The target is the C-terminal domain of a GspG-type protein from Candidatus Amesbacteria, annotated as part of a type II secretion system. Its site is a helical surface, greasy at one end and positively charged at the other, with a loop alongside.

Target sequence: MSIIGVLAGSTVLISISTNLQRGRDTKRKADLTAIQSALEIYRSDIGAYPAGTGTLSPTYMGTVPTDPKTKQAYAFTPAGTAYILCATLENPAGAYCVSNP

The starting design is an 89-residue minibinder: SFKEDALDFAKLLARMEKAAKDEELRRDLAGIRKKMEKLANMSPDDPEAVDRQIDIMDELFEVILKNPGELEPFTEELKKAFKKGDKAQ

Here is the predicted structure of the unmutated complex.
Amino acid sequence: MSIIGVLAGSTVLISISTNLQRGRDTKRKADLTAIQSALEIYRSDIGAYPAGTGTLSPTYMGTVPTDPKTKQAYAFTPAGTAYILCATLENPAGAYCVSNP
Amino acid sequence: SFKEDALDFAKLLARMEKAAKDEELRRDLAGIRKKMEKLANMSPDDPEAVDRQIDIMDELFEVILKNPGELEPFTEELKKAFKKGDKAQ
Repeated sequence: MSIIGVLAGSTVLISISTNLQRGRDTKRKADLTAIQSALEIYRSDIGAYPAGTGTLSPTYMGTVPTDPKTKQAYAFTPAGTAYILCATLENPAGAYCVSNP
Repeated sequence: SFKEDALDFAKLLARMEKAAKDEELRRDLAGIRKKMEKLANMSPDDPEAVDRQIDIMDELFEVILKNPGELEPFTEELKKAFKKGDKAQ
């Protein structure tokens, strides 16, 4: 394997890693949107947001999605008629948070 | 289509499996290929299908990292496959 072949291989691995990170981040954002929709239906029925997103299943969504890499529930902080729901993104790294309307 | 893309990816995995010289690599690739074939038969509306696709792609990446140089002939096809999978999400 030549030095040029090794460098080209490393570039492809970086490209693959970047695509995987972006794919997981896209799912994370889509998951938060789906959870928000279920939260609004829940609030409409109950009058407040639930104590945790696990309460949304099965009535308001069949399965509550989890982070595609860690398999953990997204961070959810309810406060009566408000909430913050966050995912940890990979590219760029950082918190991505959404809240009640 | 979702099924056509998954089966095309499985065909790439089968070619990599056939070319692999290391027995552990062959077993790893065969396992991933079978999971991809199973994914191809899932409904695209199944909420679990996206999770399974991500898991399969992550597993394949780990196999590539464990076997530096072994899969070099497939480098560009792999790059395209991972990019296509990203967009299908």

Binder helices 3 and 4 cover the target's Val12, Leu13, Ile16 and Leu20, while binder Asp51, Asp55 and Asp58 form salt bridges with target Lys27, Lys71 and Arg24, respectively. All structures and binding effects here come from a prediction model, not from laboratory measurements. Each mutant is built on and compared with the template, meaning the best binder so far.

## Mutant 1: position 51

Tryptophan in place of Asp51 is predicted to weaken binding sharply. No reliable bound structure emerges. This helix 3 aspartate pairs with target Lys27, and a bulky, neutral indole cannot replace that salt bridge, which may explain the loss.

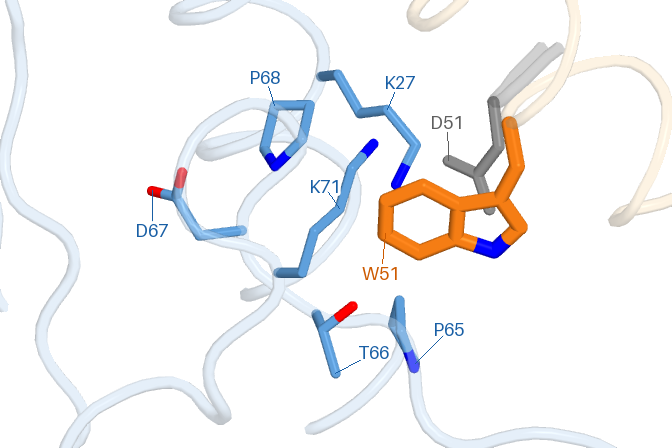
Tryptophan at 51, overlaid on the template's pose near target Lys27, Pro68 and Lys71, with the old side chain gray, the new one orange and target residues blue. Here and below, any dashes link polar atoms that lie close in one sampled model; some don't hold up in repeat predictions, and the text doesn't count them.

## Mutant 2: position 82

With threonine in place of Phe82, on helix 4, predicted affinity rises. The phenylalanine lies against target Ile16 and Leu20; threonine keeps Leu20, and both touches and hydrogen-bonds to Asn19. Binder Met57 now reaches target Leu20 and binder Lys79 engages Ser15 and Asn19, although binder Leu65 and Asp86 each lose a contact. The smaller side chain may let the helices settle differently. This becomes the template.

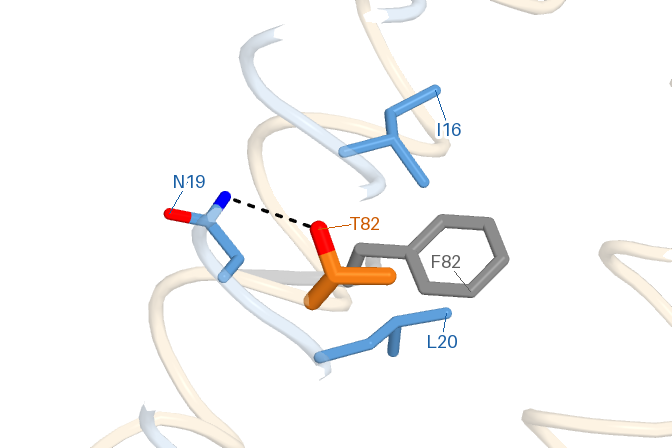
Threonine at 82 beside target Ile16, Asn19 and Leu20.

## Mutant 3: position 75

Phenylalanine in place of Thr75 makes predicted affinity fall steeply. The helix 4 threonine rests on target Val12, and the mutant has no dependable pose. A ring looks chemically reasonable on this greasy patch, so the contacts offer no explanation.

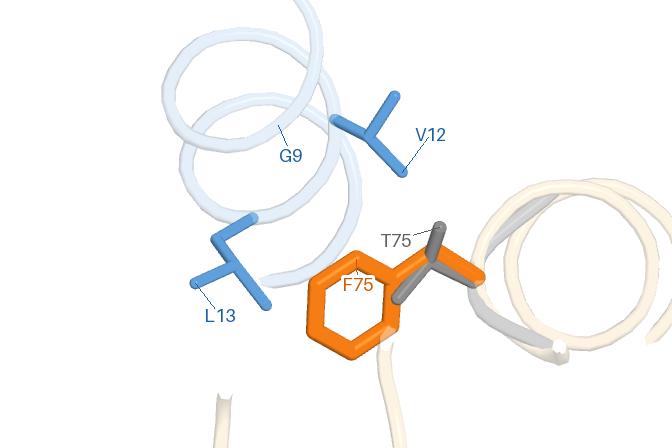
Phenylalanine at 75, overlaid on the template's pose near target Gly9, Val12 and Leu13.

## Mutant 4: positions 61 and 75

Tyrosine in place of Phe61, together with phenylalanine in place of Thr75, is predicted to weaken binding greatly. In the template, Phe61 on helix 3 covers target Ile16, Ser17 and Leu20. The mutant cannot be placed with confidence, so adding a hydroxyl at 61 is not enough to offset the change at 75.

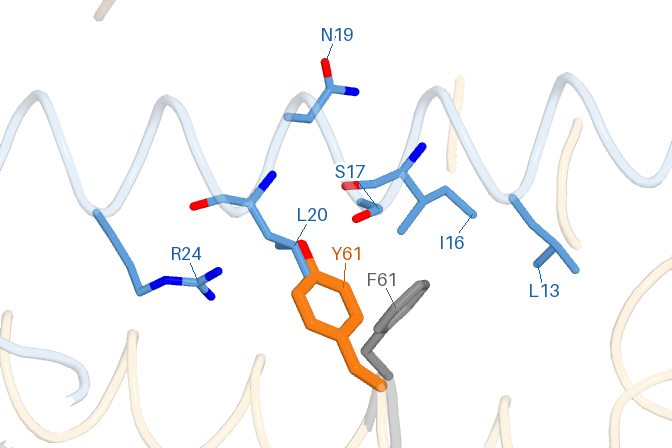
Tyrosine at 61, overlaid on the template's pose near target Leu13, Ile16, Ser17 and Leu20.

## Mutant 5: positions 61, 75, 86 and 89

Here we have tyrosine in place of Phe61, phenylalanine in place of Thr75, methionine in place of Asp86 and leucine in place of Gln89. The combination is predicted to strengthen binding.

Tyr61 keeps the old ring's contacts, and Phe75 spreads from target Val12 to Gly9 and Leu13. On helix 4, Met86 trades the aspartate's contact with target Arg22 for Asn19, Leu20 and Gly23. Leu89, in the terminal loop, also reaches Gly23, where glutamine had no steady partner. Binder Thr82 stops packing against Asn19.

Only the mutations at 86 and 89 separate this from mutant 4, so one or both make the difference. Glycine leaves a helix surface open, and covering target Gly23 with nonpolar side chains may anchor helix 4. All four mutations carry forward.

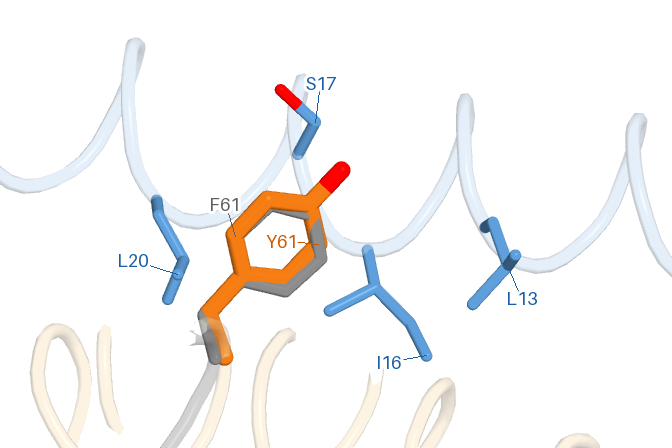
Tyrosine at 61 with target Leu13, Ile16, Ser17 and Leu20.

## Mutant 6: positions 61 and 89

Predicted affinity falls a long way with proline in place of both Tyr61 and Leu89. No credible complex is found. Proline at 61 removes the ring from target Ile16 and Leu20 and probably distorts helix 3, though losing the leucine over target Gly23 could contribute too.

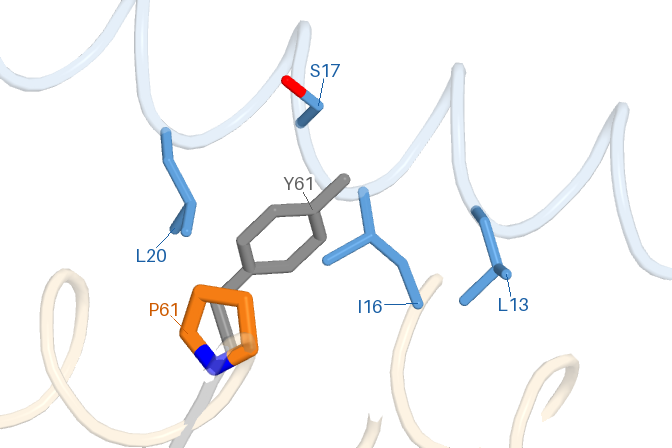
Proline at 61, overlaid on the template's pose near target Leu13, Ile16, Ser17 and Leu20.

## Mutant 7: position 79

Glutamate in place of Lys79 is predicted to strengthen binding. The helix 4 lysine touches target Val12 and Ser15, and its backbone hydrogen-bonds to Asn19. Glutamate gives up that bond but keeps both contacts, adds Ile16 and hydrogen-bonds to Ser15, whose hydroxyl suits a carboxylate. Binder Tyr61 also gains a hydrogen bond to the backbone of target Leu13, while binder Thr82 loses its bond to Asn19. The new bonds plausibly outweigh the old, and Glu79 joins the template.

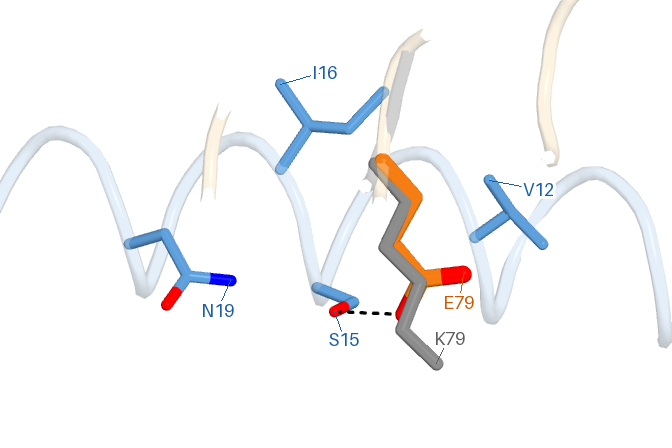
Glutamate at 79 with target Val12, Ser15, Ile16 and Asn19.

## Mutant 8: positions 54 and 72

With leucine in place of Ile54 and lysine in place of Glu72, predicted affinity rises. Like isoleucine, Leu54 on helix 3 nestles against target Arg24, Lys27 and Pro68. Lys72 on helix 4 only grazes target Gly5, where glutamate had no lasting contact. Such small differences do not explain the gain or show which mutation provides it. Both are kept.

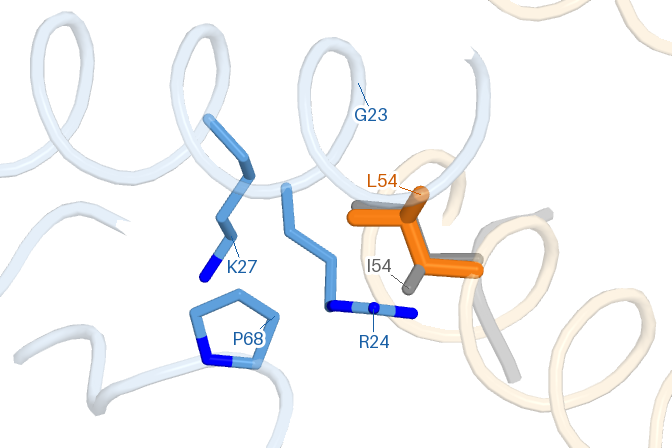
Leucine at 54 among target Gly23, Arg24, Lys27 and Pro68.

## Mutant 9: positions 51 and 61

Glutamine in place of Asp51 plus isoleucine in place of Tyr61 is predicted to weaken binding severely. Gln51 touches target Lys27 and Pro68 and hydrogen-bonds to the Pro68 backbone, but the salt bridge is gone. Ile61 holds only target Ile16, losing Ser17, Leu20 and the bond to Leu13. Binder Leu54 picks up Gly23, while Thr82 slips off Leu20. Either mutation could be responsible.

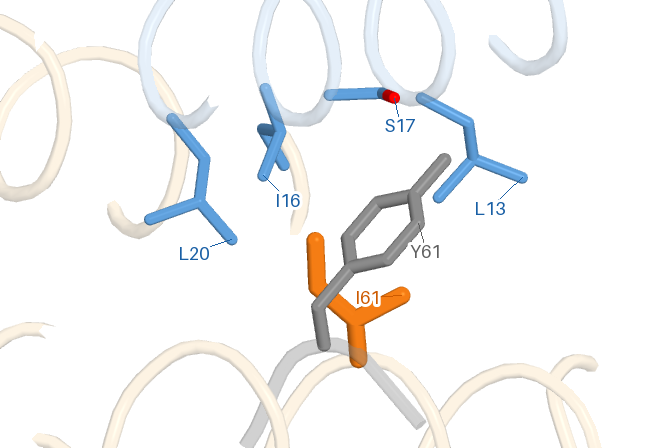
Isoleucine at 61 near target Leu13, Ile16, Ser17 and Leu20.

## Mutant 10: position 79

Valine in place of Glu79 makes predicted affinity fall. It still touches target Val12, Ser15 and Ile16, but has no polar group for the Ser15 hydroxyl. Hydrogen bonds to target Asn19 return, from its backbone and from binder Thr82, while binder Phe75 leaves Leu13 and Thr82 leaves Leu20. As with lysine here, bonding to Asn19 seems a poor substitute for the arrangement glutamate supports.

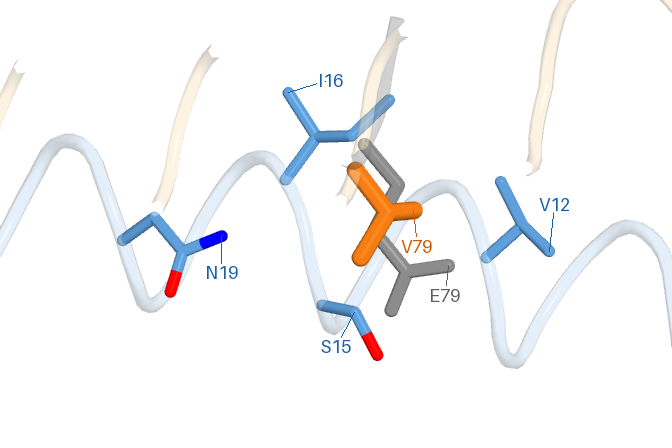
Valine at 79 with target Val12, Ser15, Ile16 and Asn19.

## Mutant 11: positions 54, 65, 86 and 89

This mutant has lysine in place of Leu54, valine in place of Leu65, phenylalanine in place of Met86 and glutamate in place of Leu89. Predicted affinity falls drastically, and the pose becomes uncertain. Lys54 would bring positive charge beside target Arg24 and Lys27, and the changes at 86 and 89 may disturb the cover over Gly23. Binder Leu65 only brushes target Leu13 to begin with. The individual effects cannot be separated.

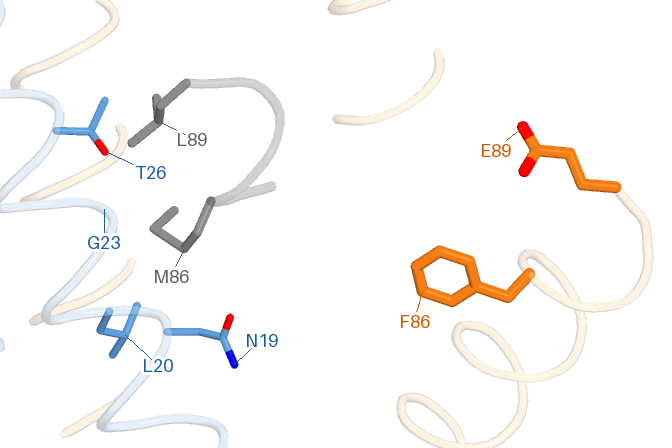
Phenylalanine at 86 and glutamate at 89, overlaid on the template's pose near target Asn19, Leu20, Gly23 and Thr26.

## Mutant 12: positions 54 and 86

Glutamate in place of Leu54, with leucine in place of Met86, is predicted to weaken binding heavily. There is no trustworthy pose to inspect. Glutamate puts charge into the nonpolar contact with target Pro68, and branched leucine may follow target Asn19, Leu20 and Gly23 less well than flexible methionine, but neither is tested alone.

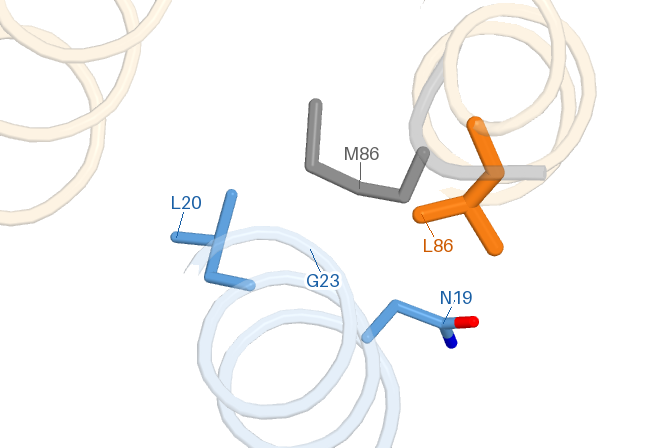
Leucine at 86, overlaid on the template's pose near target Asn19, Leu20 and Gly23.

## Mutant 13: position 61

With alanine in place of Tyr61, predicted affinity falls dramatically. The methyl group makes no stable contact, so the packing on target Ile16, Ser17 and Leu20 disappears along with the bond to Leu13. Binder Glu79 also loses Ile16. This single mutation suggests that the ring is a central anchor.

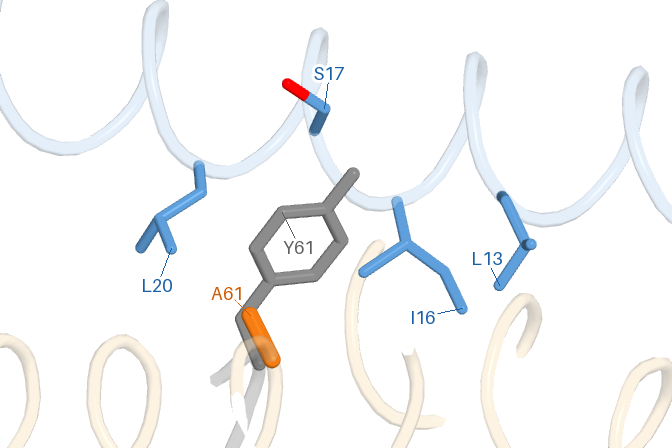
Alanine at 61 facing target Leu13, Ile16, Ser17 and Leu20.

## Mutant 14: position 54

Aspartate in place of Leu54 is predicted to weaken binding by a wide margin. No convincing pose remains. An acid might look attractive beside target Arg24 and Lys27, but binder Asp58 and Asp51 already pair with them. Position 54 more likely needs to pack against their hydrocarbon stems and Pro68, as leucine and isoleucine do.

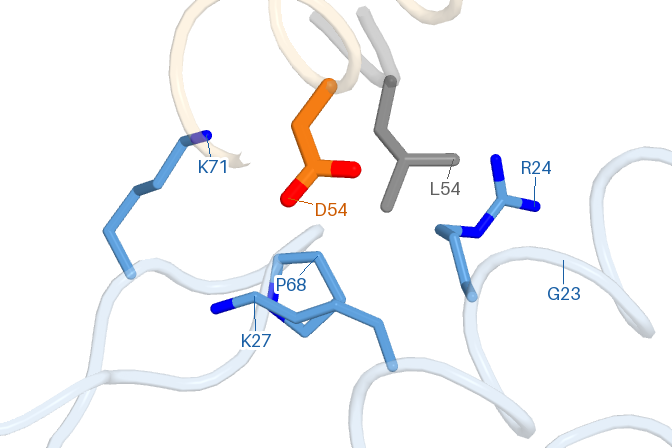
Aspartate at 54, overlaid on the template's pose near target Arg24, Lys27 and Pro68.

## Mutant 15: positions 58 and 61

Given glutamate in place of Asp58 and glutamine in place of Tyr61, predicted affinity falls sharply. Glu58 preserves the salt bridge to target Arg24 and adds Leu20, whereas Gln61 retains only Ile16. Amid other shifts, binder Ile64 gains Leu13, but Leu54 loses Pro68, Phe75 loses Leu13 and Glu79 loses its Ser15 bond. The missing ring is the likelier cause, judging from mutant 13, though Glu58 may contribute.

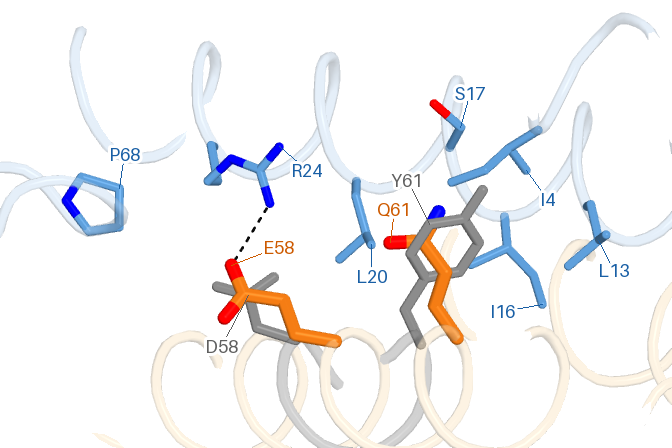
Glutamine at 61 and glutamate at 58 near target Ile16, Leu20 and Arg24.

## Mutant 16: position 86

Serine in place of Met86 is predicted to weaken binding. The short side chain loses target Leu20 and scarcely reaches Asn19 and Gly23. Binder Thr82 and the Glu79 backbone gain hydrogen bonds to Asn19, and binder Leu89 touches Thr26, but these apparently cannot replace methionine's packing.

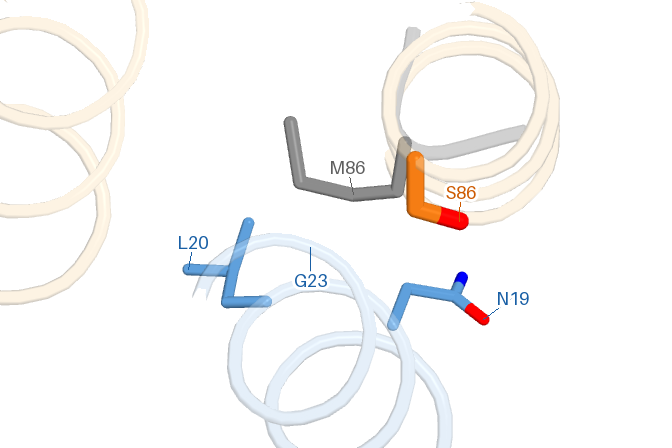
Serine at 86 near target Asn19, Leu20 and Gly23.

## What the predictions favor

The best design is mutant 8, with a confidently modelled interface and a predicted affinity far above the starting design's.

Final sequence: SFKEDALDFAKLLARMEKAAKDEELRRDLAGIRKKMEKLANMSPDDPEAVDRQLDIMDELYEVILKNPGELKPFFEELEKATKKGMKAL

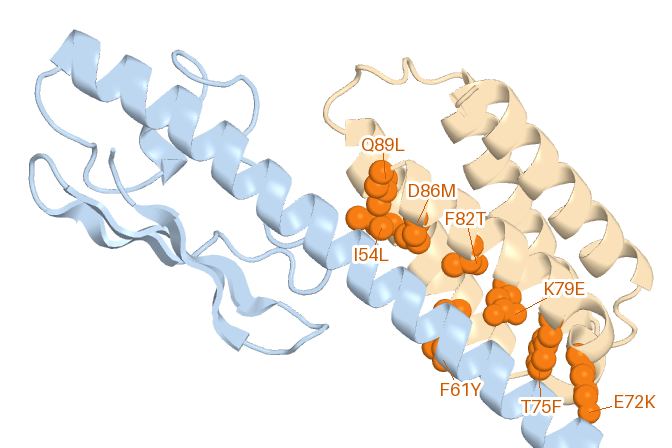
The final complex, target in pale blue and binder in pale orange, with side chains changed from the start as orange spheres.

Along the target helix, the predictions favor an aromatic ring at binder position 61, over Ile16 and Leu20, with tyrosine also able to bond to the Leu13 backbone. Helix 4 does best with glutamate at 79 for target Ser15, threonine rather than phenylalanine at 82, and methionine at 86 beside Leu20 and Gly23. Phe75 covers target Gly9, Val12 and Leu13, but is tolerated only in designs that also carry Met86 and Leu89.

At the basic end, the favored pattern is a nonpolar side chain at binder position 54, surrounded by acids at 51, 55 and 58 that pair with target Lys27, Lys71 and Arg24. The predictions argue against charge at 54, tryptophan at 51, removing the ring at 61, and giving up packing at 86 for extra hydrogen bonds to target Asn19.